# Fitting a nanobody to a methionine-rich helix and its neighboring strand

How does one binder satisfy greasy side chains, charged groups and an exposed backbone all at once? This site, on an OmpR family/HydG response regulator from Alphaproteobacteria, poses that problem. A helix presents methionines beside acidic residues, while the strand next to it offers backbone hydrogen bonds. Every structure here, and every gain or loss, is a computational estimate rather than a measurement.

Target sequence: MTRRILIVEDETILMMVVAMAFEDHGFEVVTAPNGRRGLEAARTASIDAIVTDYMMPGLDGLEMLQALREEGVNTPAIMITAIPQDQLGLQGKPPFDRYMTKPYDEEQLVTTVKTMLDG

Starting nanobody: QVQLQESGGGLVQAGGSLRLSCAASGSIFSINWMGWYRQAPGKEREQVAGIFSNGITKYADSVKGRFTISRDNDTVYLQMNSLKPEDTAVYYCAASVQYEGDITILRRYWGQGTQVTVSS

This is the structural model for those sequences.
């Protein structure tokens, strides 16, 4: 069955490029331009994995994932940003399953998500 | 509900040029990107070029400087110059169509393909 990826990204061009890469690898793609729309999609749209940027206006990627985890939504998630993980100030278990820093190769991102879903 | 029709394929000598066209019909909105893929016998389908709704283009390394993608409304073109025998393949038009509702879903559509054959 086709697996569905939620891409949460406020930069339209980056979202389009990432979506194309996932579509090329047989994924169905749902997009959200911000964390609030991402939160709504993750609750309702049968999402198999979440790919989210961290820095977004309003509800950011970390806040979005934290809210989902508090609701018992445990959809595998990768967070992508230019910010090193140790600068996030996290206490306890992070709400993401993978963390990837910019710059990255879209093929590397797809491969990482595949391993996240298979393992 | 989107149909893609390719045209412009054929036989050409190495060093020659071809221009492919692909017309999208049935869609009323939001073709997010259109592009070209190709598949040679015994090989996997690969991306050749894409053009996003904002005009940004993307090319495979193997065709940079030789191929140019352009778009006019719901028609995409691929100008192929300095063709090589290695460019021989079936070329497929593809489009990603954005459907808005409670969520935003992307759907991929494919044309039936057009043969390009580059002879030595």
């Amino acid at each position: 069955m086709t697996r569905r990826i939620l891409i949460v990204e406020d930069e339209t061009i980056l979202m389009m490029v990432v979506a194309m890469a996932f579509e090329d690898h047989g994924f169905e793609v749902v997009t959200a331009p911000n964390g609030r729309r991402g939160l709504e999609a993750a609750r309702t749209a049968s999402i198999d994995a979440i790919v989210t940027d961290y820095m977004m206006p309003g509800l950011d990627g970390l806040e979005m994932l934290q809210a989902l985890r508090e609701e018992g939504v445990n959809t595998p998630a990768i967070m992508i940003t230019a910010i090193p993980q140790d600068q996030l100030g996290l206490q306890g278990k992070p709400p993401f399953d993978r963390y990837m820093t910019k710059p990255y190769d879209e093929e590397q991102l797809v491969t990482t998500v595949k391993t996240m879903l298979d393992g | 509900q989107v149909q893609l029709q390719e045209s412009g394929g054929g036989l050409v000598q190495a060093g020659g040029s071809l221009r492919l066209s692909c017309a999208a019909s049935g869609s009323i909105f939001s073709i997010n990107w259109m592009g070209w893929y190709r598949q040679a016998p015994g090989k996997e389908r690969e991306q050749v070029a894409g053009i996003f709704s904002n005009g940004i283009t993307k090319y495979a390394d193997s065709v940079k400087g030789r191929f140019t993608i352009s778009r006019d409304n719901d028609t995409v073109y691929l100008q192929m110059n300095s063709l090589k025998p290695e460019d021989t393949a079936v070329y497929y038009c593809a489009a990603s169509v954005q459907y808005e509702g409670d969520i935003t879903i992307l759907r991929r559509y494919w044309g039936q393909g057009t043969q390009v054959t580059v002879s030595s």

Numbering runs sequentially along each chain, without an antibody scheme. Initially, the binder's CDR1 and CDR2 loops cover the target's Ile13, Met16, Val17 and Met20, while CDR3 pairs with the strand at target Val29 and Thr31. Each design mutates the parent, the best binder predicted so far.

## I103L + L106G

This CDR3 pair is predicted to weaken binding sharply, and no reliable complex emerges. In the parent, binder Ile103 rests against target Val30 and Ala41, and binder Leu106 against target Glu23, Val29 and Thr31. Glycine removes a side chain and may loosen the loop, though either mutation could be responsible.

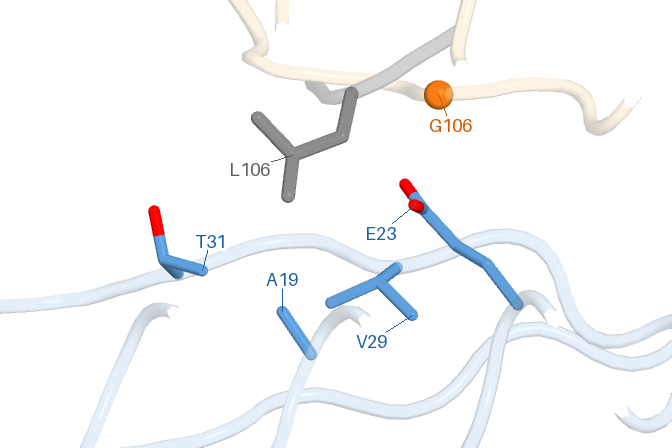
L106G near target Ala19, Glu23, Val29 and Thr31, with the old side chain in gray, the new in orange and target residues in blue. Only one of the repeated predictions is pictured each time, with dashes for its possible hydrogen bonds; the text follows the consensus of the predictions, so the two can differ.

## L106M

L106M is a poorer predicted binder. Methionine keeps the backbone hydrogen bond to target Val29, but trades side-chain contact with Glu23 and Val29 for Ala19. Binder Trp33 also loses its hydrogen bond to Glu23. The flexible, unbranched chain may fill this space less snugly.

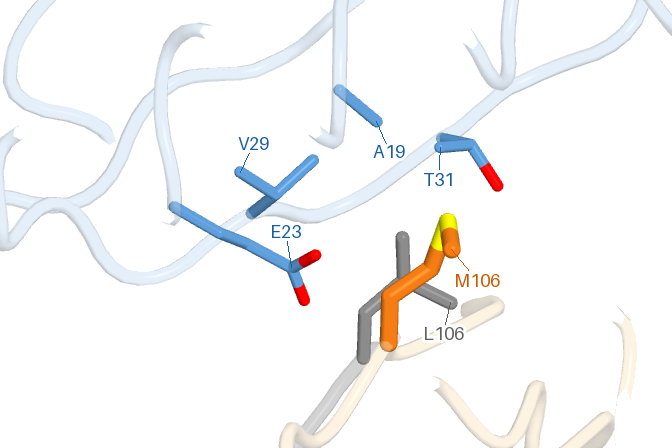
L106M with target Ala19, Glu23, Val29 and Thr31.

## I56T + T104N

Together, these mutations are predicted to boost binding. In CDR2, Thr56 gives up isoleucine's contact with target Ile13. In CDR3, Asn104 retains the backbone bond to target Thr31 and now also lies against that residue. New hydrogen bonds link binder Gln98 to Thr31 and the binder's Gly101 backbone to target Arg37, suggesting a better-seated loop. Neither mutation can take sole credit, and both carry forward.

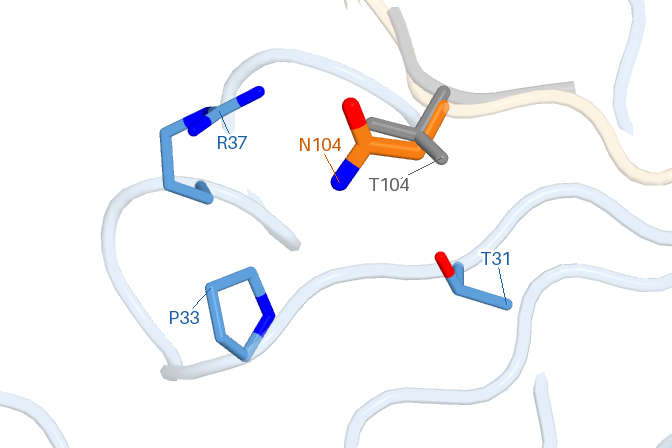
T104N with target Thr31, Pro33 and Arg37.

## F52V + R107Y

This design badly underperforms in silico, with no dependable binding mode. Binder Phe52 had spanned target Met16, Val17 and Met20, a reach valine probably lacks. Tyrosine also cannot replace the salt bridge from binder Arg107 to target Glu28.

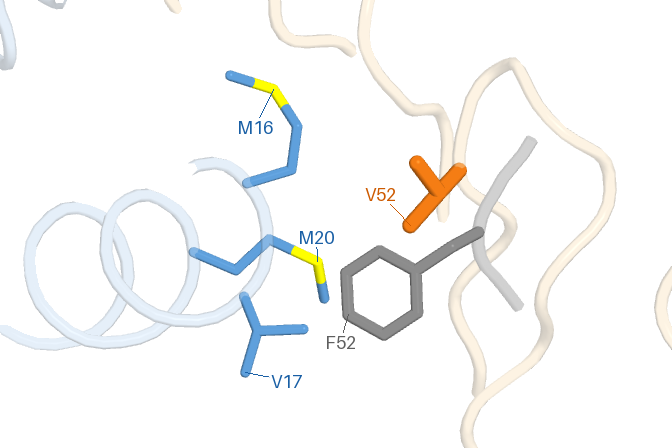
F52V with target Met16, Val17 and Met20.

## W33Y + N104L + R108G

The triple mutant is expected to be a much weaker binder, and its placement is uncertain. It alters the binder's ring over target Met20, its asparagine against Thr31 and its arginine bridging to Glu23 and Asp24. Losing those salt bridges is one plausible cost.

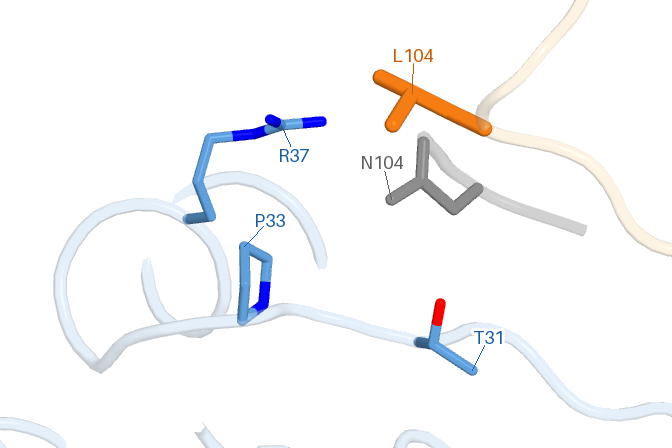
N104L, laid onto the earlier design's pose, with target Thr31, Pro33 and Arg37.

## N104Y

N104Y alone is predicted to diminish binding greatly. The parent's asparagine sits close against target Thr31, where the backbones pair. No trustworthy complex emerges with tyrosine, so crowding by the ring is only an inference.

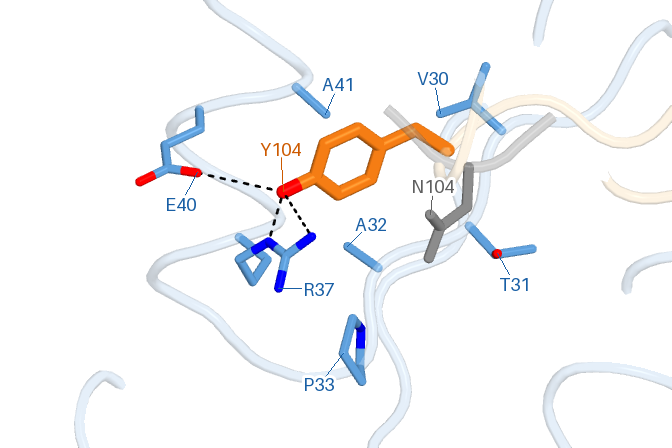
N104Y with target Val30, Thr31, Ala32, Pro33, Arg37, Glu40 and Ala41.

## G101D + D102V + N104K

Changing these CDR3 residues gives a far poorer predicted binder. Position 101 loses its backbone bond to target Arg37, and position 102 its faint contact there. Lys104 still pairs with the backbone of target Thr31 but no longer nestles against it. The loop may need glycine's flexibility, or lysine's charge may sit poorly near Arg37.

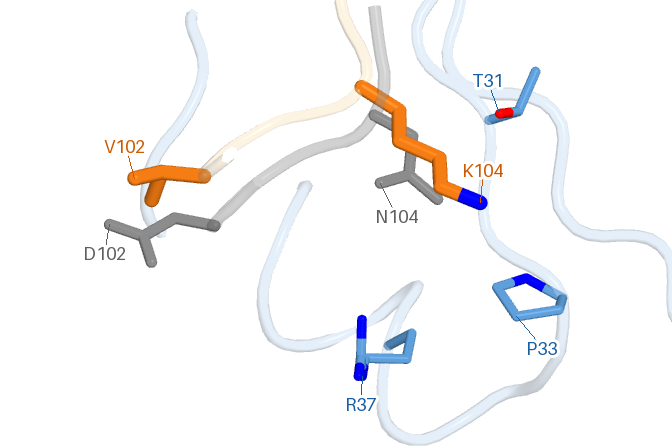
N104K and D102V with target Thr31, Pro33 and Arg37.

## W33Y

On its own, W33Y outperforms the parent in silico and is retained. This CDR1 tyrosine covers target Met20 as tryptophan did, while binder Leu106 loses contact with target Thr31. The contacts do not explain the gain. It does suggest that W33Y was not the problem in the earlier triple mutant.

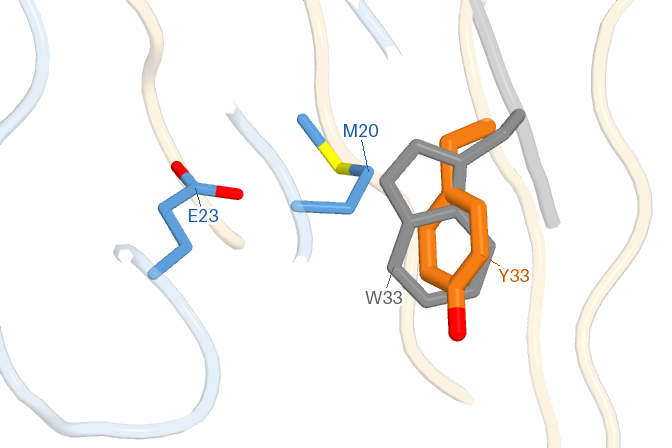
W33Y with target Met20 and Glu23.

## I103Y + L106F

This pair is predicted to weaken binding substantially. Tyr103 meets the same target residues as isoleucine: Val30, Ala41 and Ala45. Phe106 adds target Met16 and Ala19 to leucine's partners. Meanwhile, the binder's framework Tyr37 loses its hydrogen bond to target Asp24, and binder Phe52 shifts from Val17 toward Ile13.

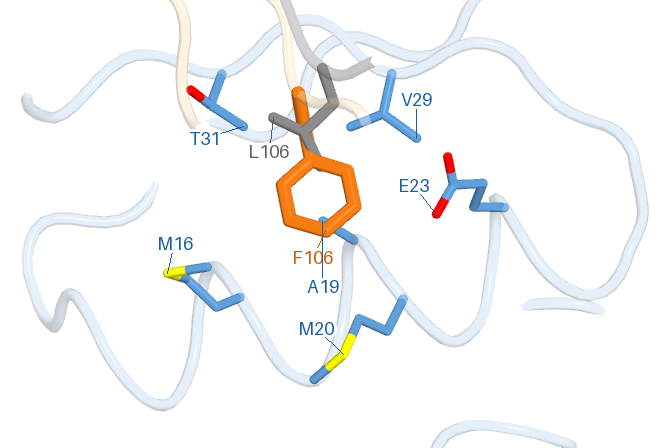
L106F with target Met16, Ala19, Met20, Glu23, Val29 and Thr31.

## L106F

L106F alone also underperforms in silico, though less severely. The same contacts come and go, so the broader reach of Phe106 apparently fails to repay losses such as the bond to target Asp24. The comparison implies that Tyr103 carried an additional cost, perhaps from its bulk.

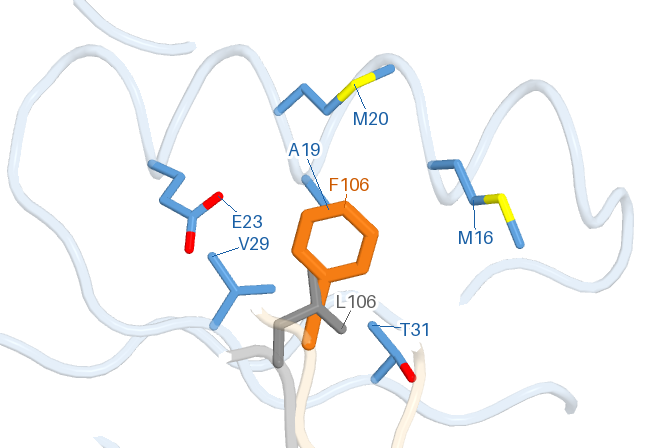
L106F alone, with target Met16, Ala19, Met20, Glu23, Val29 and Thr31.

## Q98I + I105T

Here the design is expected to be a far weaker binder. Ile98 exchanges glutamine's hydrogen bond to target Thr31 for nonpolar contact with Met16. Position 105 only grazes target Val29 and Val30, before and after. Binder Tyr37 again lets go of target Asp24, but the contacts cannot apportion the loss.

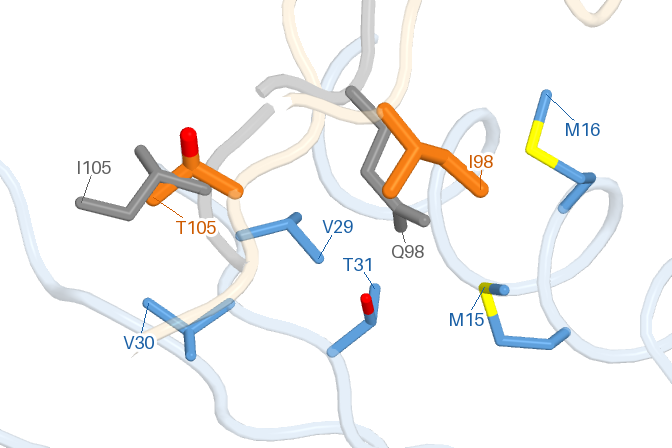
Q98I and I105T with target Met15, Met16, Val29, Val30 and Thr31.

## S96A + Q98I + L106F

This combination is predicted to strengthen binding, and it becomes the parent. Ala96 gives up serine's contact with target Met20 and its hydrogen bond to Glu23, and just brushes Met16. Ile98 and Phe106 both reach Met16, and binder Arg108 gains contact with Met20, although binder Tyr37 loses Asp24.

Two of these mutations appeared in losing designs, so context matters. Perhaps a smaller, nonpolar residue at 96 lets the other two settle around the methionines, but S96A is never tested alone.

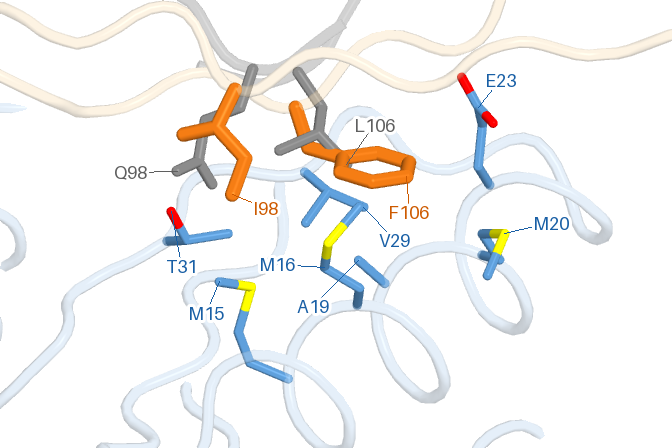
L106F and Q98I with target Met15, Met16, Ala19, Met20, Glu23, Val29 and Thr31.

## N54S + R108F

These mutations are predicted to diminish binding steeply. Binder position 54 stays at the fringe of target Ile13. Phe108 still touches target Met20 and Glu23, but loses arginine's salt bridges to Glu23 and Asp24 and a backbone hydrogen bond with Glu23. Leaving those acids without their partner is the likelier cause.

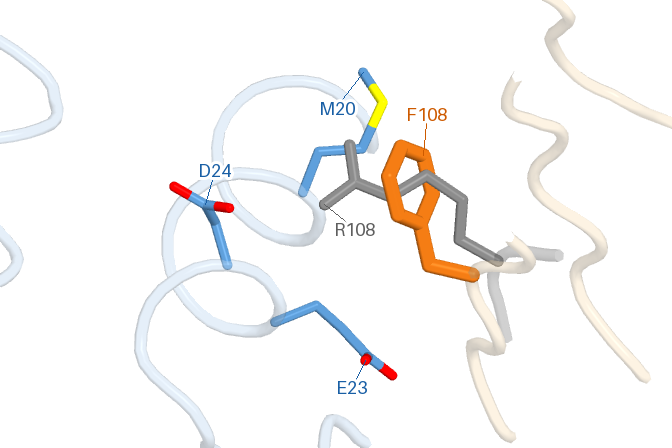
R108F with target Met20, Glu23 and Asp24.

## F52L

F52L is a much poorer predicted binder. The parent's ring spans target Ile13, Met16 and Met20, whereas leucine reaches only Ile13. Hydrophobicity alone seems insufficient, since a broad aromatic face can meet methionines that a shorter chain misses.

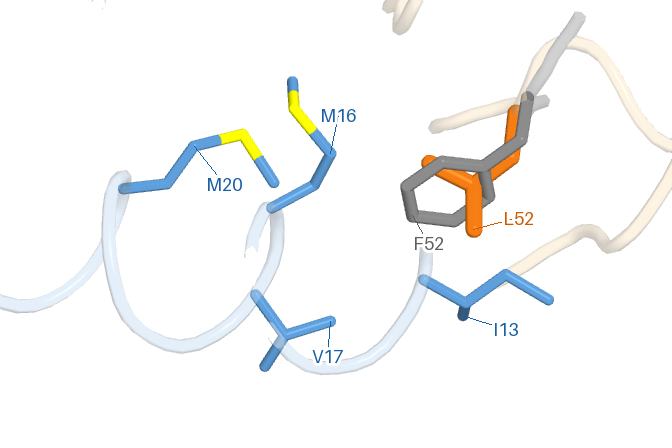
F52L with target Ile13, Met16, Val17 and Met20.

## T56D + F106P

This design underperforms in silico by a wide margin. Binder Thr56 had regained contact with target Ile13, and aspartate drops it. Proline has no backbone NH to donate, consistent with the lost hydrogen bond to target Val29. It also gives up the ring's contacts with Met16, Met20 and Glu23.

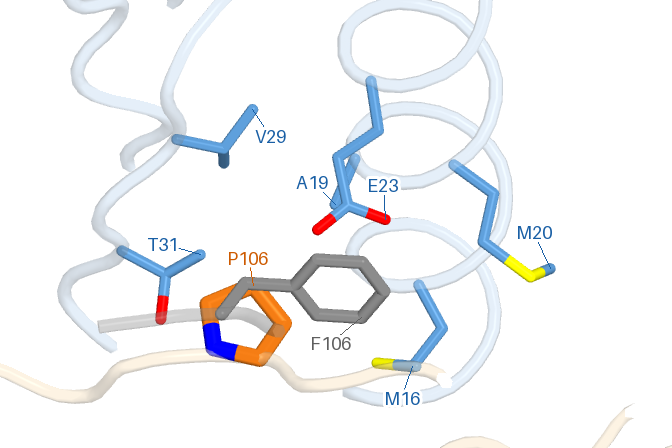
F106P with target Met16, Ala19, Met20, Glu23, Val29 and Thr31.

## S30R + A96S + N104T

This trio is predicted to weaken binding considerably. Binder position 30 stays clear of the target, and Ser96 only skims target Met16 and Met20. Thr104 keeps the contacts with target Thr31 but lacks the hydrogen bond to Arg37 that asparagine makes in this parent. Either reversion could matter, though neither is isolated.

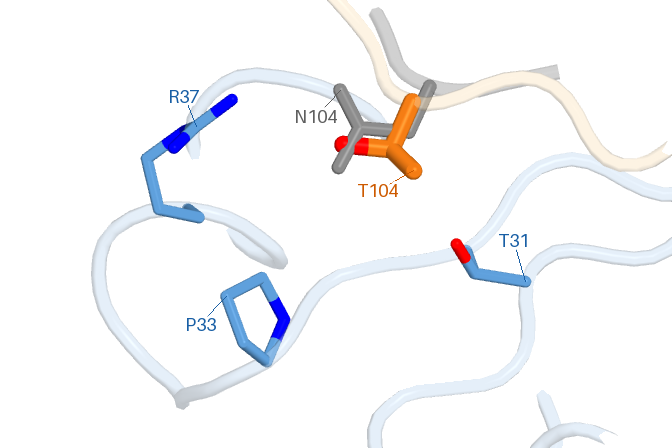
N104T with target Thr31, Pro33 and Arg37.

## What this target wants

The best design carries W33Y + I56T + S96A + Q98I + T104N + L106F. It is a far better predicted binder than the start, with a confidently modelled interface.

Final nanobody: QVQLQESGGGLVQAGGSLRLSCAASGSIFSINYMGWYRQAPGKEREQVAGIFSNGTTKYADSVKGRFTISRDNDTVYLQMNSLKPEDTAVYYCAAAVIYEGDINIFRRYWGQGTQVTVSS

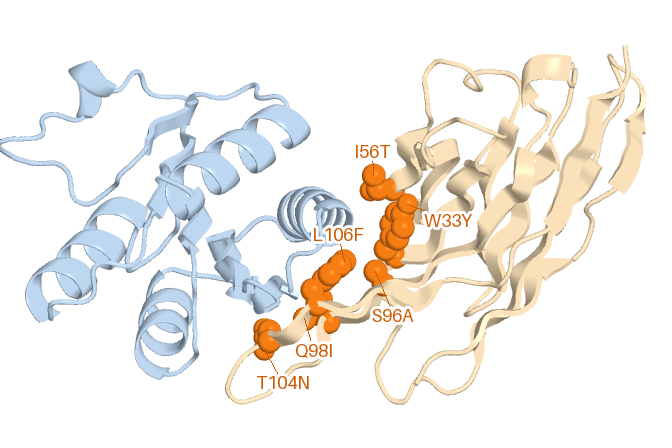
The final complex, with the target in pale blue, the binder in pale orange and side chains that differ from the start as orange spheres.

The predictions favor covering target Met16 and Met20 with aromatic and nonpolar side chains. Binder Phe52 and Tyr33 have the most direct support, while Ile98 and Phe106 improve the design only when introduced together with Ala96.

Along the strand, they favor backbone pairing from binder positions 104 and 106 to target Thr31 and Val29. Compact, polar Asn104 and the Gly101 backbone engage target Arg37, and Ile103 fits against target Val30, Ala41 and Ala45. At the acidic patch, they favor binder Arg108 facing target Glu23 and Asp24.

The models argue against shrinking binder position 52 or placing tyrosine at 103 or 104. With less certainty, because other mutations came along, they also disfavor glycine or proline at 106 and losing the positive charge at 108.